Biochemist: What surface does this nanobody cover on its target, archaemetzincin from unclassified Theionarchaea?

The target sequence is: MDLIGIIPTGKVWGLILTDIILDVKEEFRKAGKDVSLDILTERPYPIPRLAFDVNLGKYRVEGFLLKGLDIKTEVERIYKISIDKVLILTDVDICDPPNMNGIGYADMTHLFAIVSMYKLQKGASKAVLKERMVKESLHELGHTYGLDHCSKNNCPMSESHSVLEVDQKSSEFCPRCIAELSESGYGEYWGV

The starting nanobody is: EVQLVESGGGLVQPGGSLRLSCAASGFTFGYGVSSWVRQAPGKGLEWVSYIFSFTGNTNYADSVKGRFTISRDNSKNTLYLQMNSLRAEDTASYYCARLTSDEGLREVWGQGTLVTVSS

Structural biologist: It covers the target's strand from S36 to I39, the following loop through Y45, and a helix carrying E74, I78 and Y79, plus a patch around W13 and T18. Numbering runs sequentially along each chain, with no antibody scheme. All structures and outcomes here are computed predictions, and none is measured.

Biochemist: Each candidate alters the running best, initially the starting nanobody. What does Y31->N do in CDR1?

Structural biologist: Y31 lies against the target's W13, T18, I39 and E42. The swap is a predicted loss, so tyrosine stays. No reliable binding pose emerges, suggesting that a small polar amide cannot replace the ring on this partly hydrophobic patch.

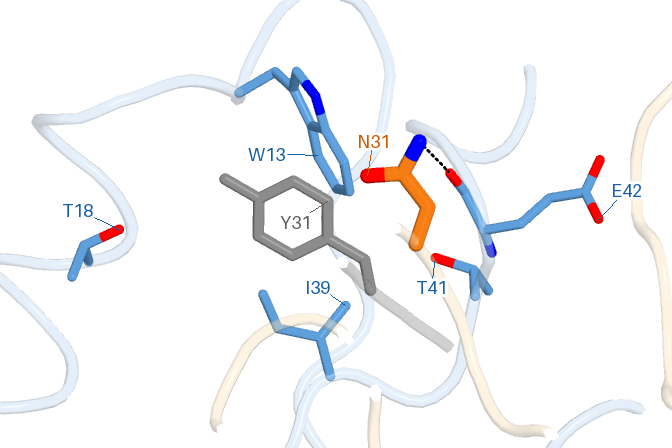
Y31->N, with the old side chain gray, the new one orange, and target W13, T18, I39, T41 and E42 blue. Dashes in these pictures mark polar contacts in a single prediction; a bond that most other predictions lack is treated as absent in the text.

Biochemist: And G104->W in CDR3?

Structural biologist: G104 has no consistent target contact. Tryptophan brings a predicted gain and joins the running best. It makes no steady contact either, so the effect may come through loop shape. Elsewhere, binder R98 gains a salt bridge to target E42 and framework W47 a hydrogen bond to target Y79's backbone, while binder D102 loses its bridge to target R43.

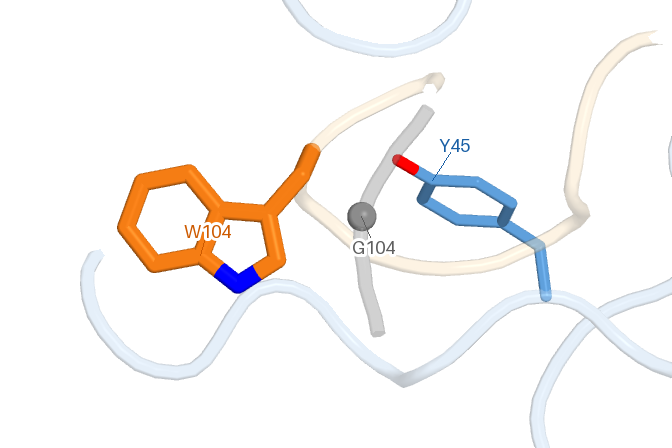
G104->W, shown with target Y45.

Biochemist: What about T100->I in the same loop?

Structural biologist: T100 now only grazes target E42. This is a predicted gain, and it carries forward. Isoleucine packs against E42, and binder S101 regains contact with target Y45, although R98's salt bridge goes. A closer fit along the target loop probably helps.

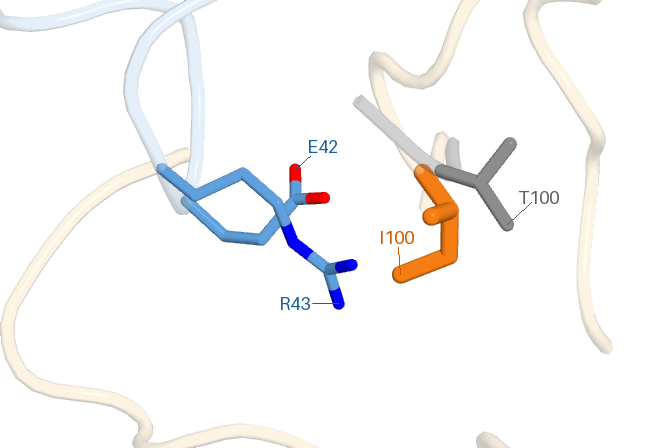
T100->I beside target E42 and R43.

Biochemist: Back in CDR1, how does V33->P fare?

Structural biologist: V33 touches target Y79 and hydrogen-bonds to it through the backbone. Proline enters the running best with a predicted gain. It keeps both interactions and reaches target L40, plausibly filling this hydrophobic site better, though binder I100 loses its packing on target E42.

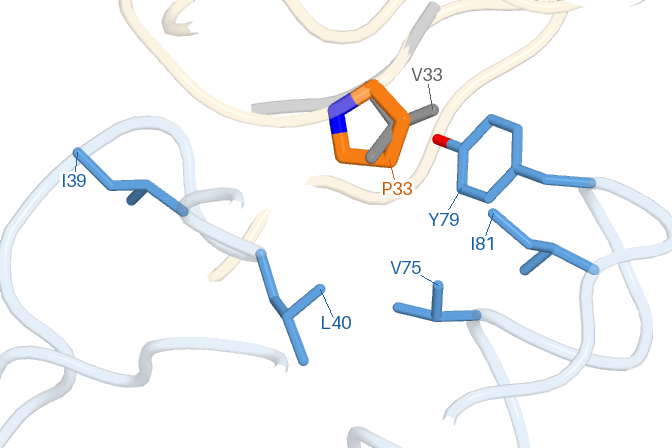
V33->P among target I39, L40, V75, Y79 and I81.

Biochemist: Suppose CDR3 takes L99->K?

Structural biologist: L99 nestles against the target helix at E74, V75, I78 and Y79, with a backbone hydrogen bond to Y79. The predicted loss is large, and leucine stays. The binder cannot be placed confidently, perhaps because burying a charge there costs too much, even near acidic E74.

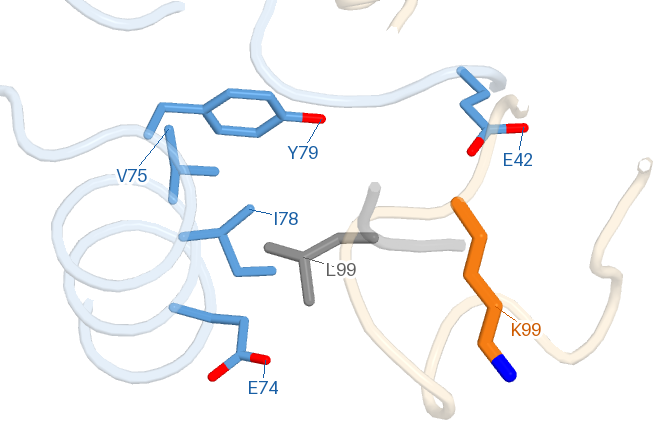
L99->K with target E74, V75, I78 and Y79.

Biochemist: What happens with S101->A, further along?

Structural biologist: S101 contacts target T41 and Y45, and hydrogen-bonds to E42 through both side chain and backbone. The prediction is essentially unchanged, so serine remains. Alanine keeps the T41 contact and backbone bond, which suggests the hydroxyl is dispensable.

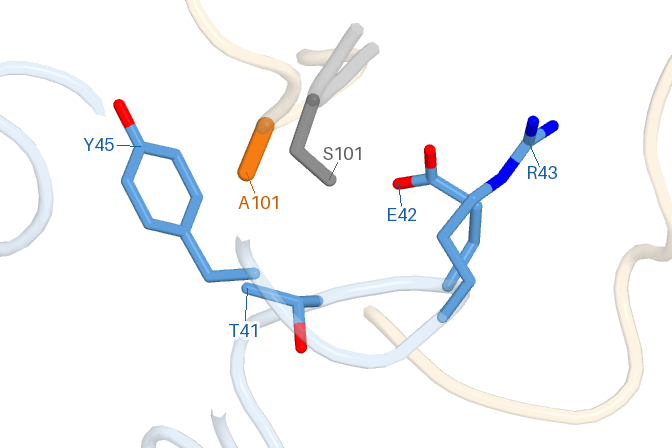
S101->A near target T41, E42, R43 and Y45.

Biochemist: And E107->P, toward the end of CDR3?

Structural biologist: E107 forms a salt bridge with target R77 and rests on I78, but sits near the like-charged E74. This candidate comes out about level and is not kept. Proline merely brushes I78, so losing the attraction may be offset by relieving the repulsion.

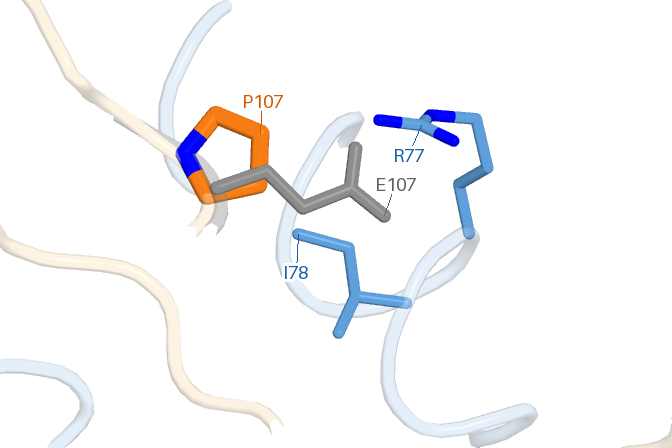
E107->P beside target R77 and I78.

Biochemist: How about P33->I in CDR1?

Structural biologist: P33 sits against target L40 and Y79. There is no clear predicted gain or loss, and proline stays. Isoleucine keeps the backbone bond to Y79 and touches target V75, Y79 and I81, apparently trading one set of hydrophobic contacts for a comparable one.

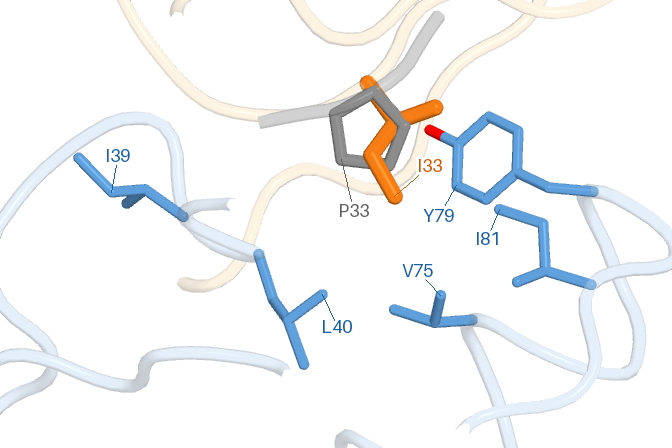
P33->I among target L40, V75, Y79 and I81.

Biochemist: What does CDR2 make of N57->Y?

Structural biologist: N57 hydrogen-bonds to S36 and D38 on the target strand. A predicted loss follows, so asparagine is retained. Tyrosine leans on S36 but makes neither bond; the compact amide likely suits these polar partners better.

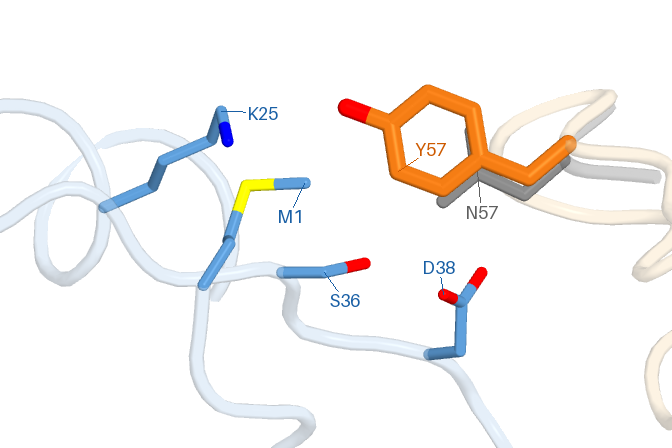
N57->Y with target M1, K25, S36 and D38.

Biochemist: And L99->N in CDR3?

Structural biologist: Leucine, as before, covers target E74, V75, I78 and Y79. Asparagine gives a large predicted loss and is dropped. No dependable pose appears. Since charged and neutral polar replacements both suffer, this helix face seems to need hydrophobic packing.

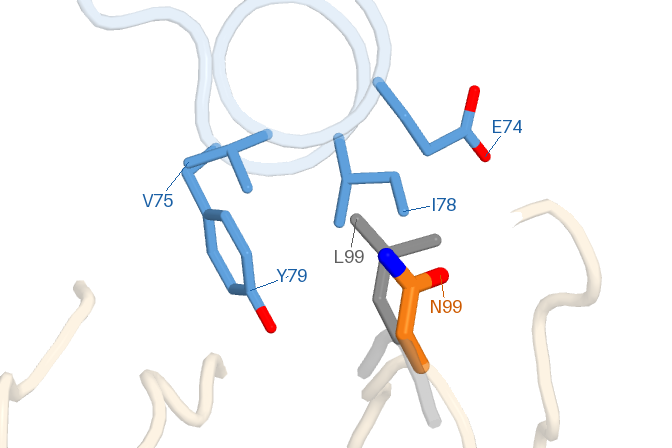
L99->N facing target E74, V75, I78 and Y79.

Biochemist: What of L105->M, also in CDR3?

Structural biologist: L105 meets D70, I71 and E74 on the target helix. The prediction hardly moves, leaving the running best as it is. Methionine keeps I71 and shifts toward target Y45, so either nonpolar side chain seems to serve.

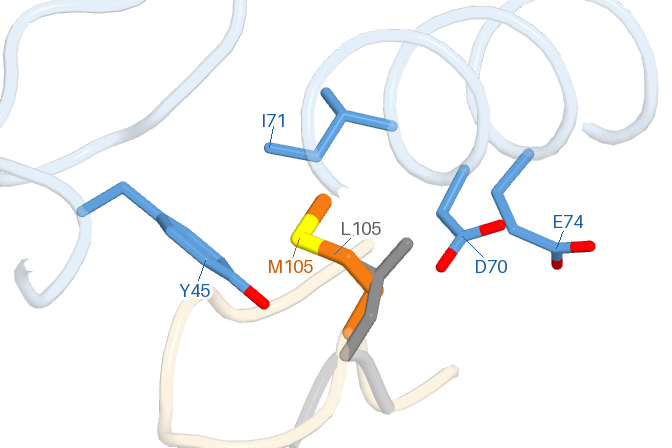
L105->M near target Y45, D70, I71 and E74.

Biochemist: How does G30->T do in CDR1?

Structural biologist: G30 makes only glancing contact with target E42. Threonine yields a predicted gain and is adopted. It has no steady target contact itself, but binder F27 and I100 regain packing on E42, while some contacts with target V75 and Y79 go. Replacing flexible glycine may steady the loop.

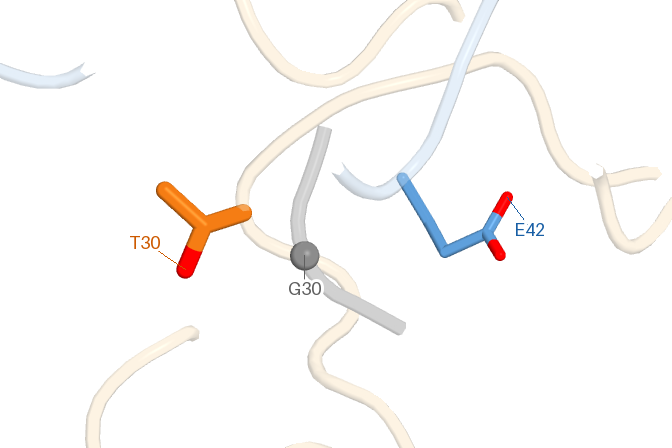
G30->T, shown with target E42.

Biochemist: What follows from I100->S in CDR3?

Structural biologist: I100 rests against target E42. The result is a large predicted loss, so isoleucine stays. Serine has no lasting target contact, and neighbouring S101 rearranges its bonding to E42 and leaves target Y45. With threonine also trailing isoleucine, nonpolar bulk probably helps position this loop.

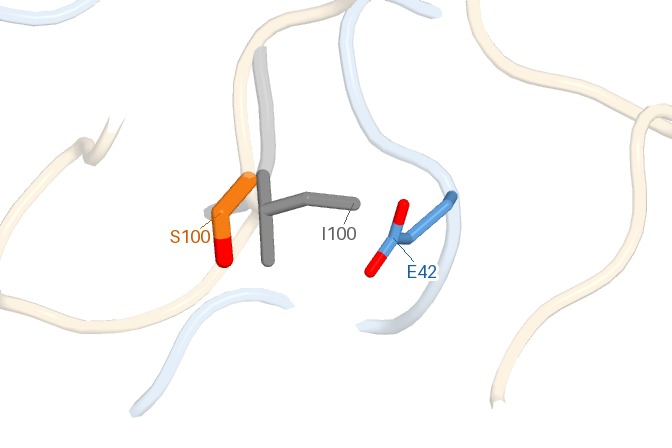
I100->S beside target E42.

Biochemist: And S34->M in CDR1?

Structural biologist: S34 scarcely reaches target Y79. This swap is set aside with a large predicted loss. Methionine also just skims Y79, but CDR2's contacts shift: F54 leaves target I39 and reaches L22, and N57 loses its bond to target D38. The extra bulk may disturb the nanobody's own packing.

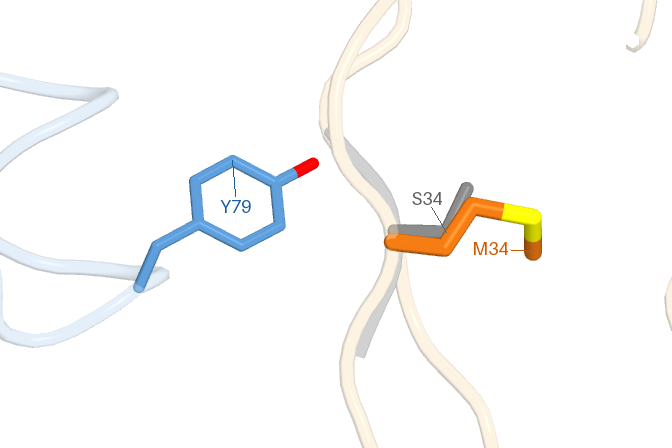
S34->M near target Y79.

Biochemist: What about P33->V, restoring the starting residue?

Structural biologist: Proline still contacts target L40 and Y79. Reverting causes a large predicted loss, so proline remains. Valine keeps the Y79 interactions but misses L40, without the added reach seen with isoleucine. That could explain the direction, though hardly the size.

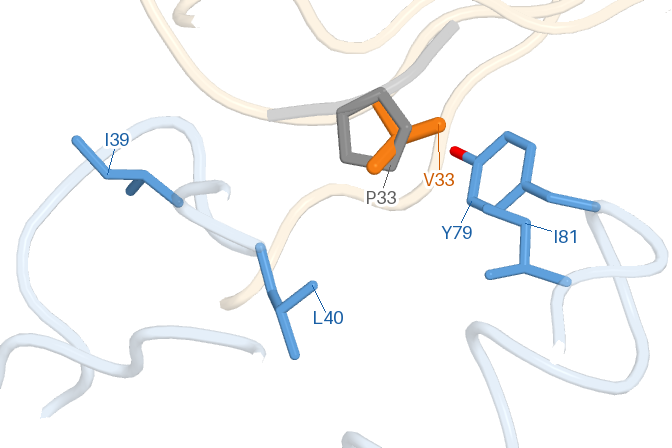
P33->V among target I39, L40, Y79 and I81.

Biochemist: And next door, G32->H?

Structural biologist: G32 lightly touches target I39, L40 and T41. Histidine produces a large predicted loss, and glycine stays. The complex has no trustworthy pose. In the starting design this glycine's backbone hydrogen-bonds to the target's, so there is probably little room for a bulky side chain.

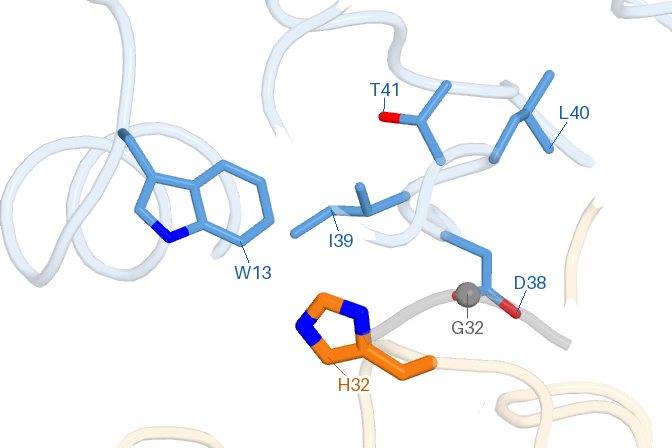
G32->H with target W13, D38, I39, L40 and T41.

Biochemist: Which design is best overall?

Structural biologist: The one carrying G30->T, V33->P, T100->I and G104->W. It shows a large predicted gain over the start, with a confidently modelled interface.

Its sequence is: EVQLVESGGGLVQPGGSLRLSCAASGFTFTYGPSSWVRQAPGKGLEWVSYIFSFTGNTNYADSVKGRFTISRDNSKNTLYLQMNSLRAEDTASYYCARLISDEWLREVWGQGTLVTVSS

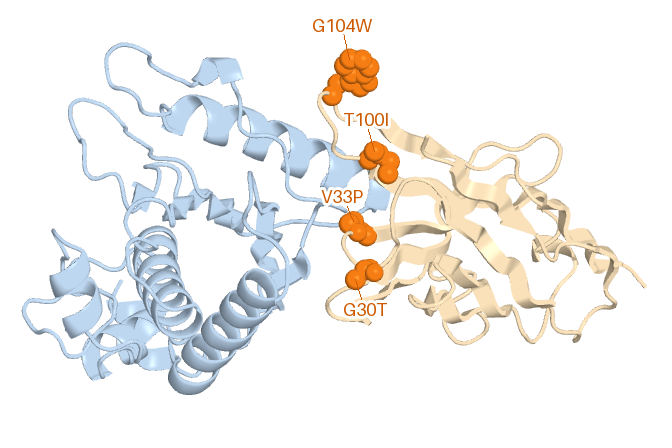
The whole final complex, with the target pale blue, the binder pale orange and the side chains that differ from the start as orange spheres.

Biochemist: So what does this target want from a binder?

Structural biologist: The predictions favor hydrophobic coverage: binder Y31's ring on target W13 and I39, proline or isoleucine at binder position 33 against target Y79, and binder L99 on the helix near target I78. They also favor binder I100 against target E42, and binder N57's amide bonding to target S36 and D38. Binder T30 and W104 seem to help indirectly. The CDR2 aromatics Y50, F52 and F54 cover more hydrophobic surface, though no swap tests them.

Binder positions 101, 105 and 107 tolerate the replacements tried. The predictions argue against polar residues at 99, small polar ones at 31 or 100, valine at 33, tyrosine at 57, and added bulk at 32 or 34.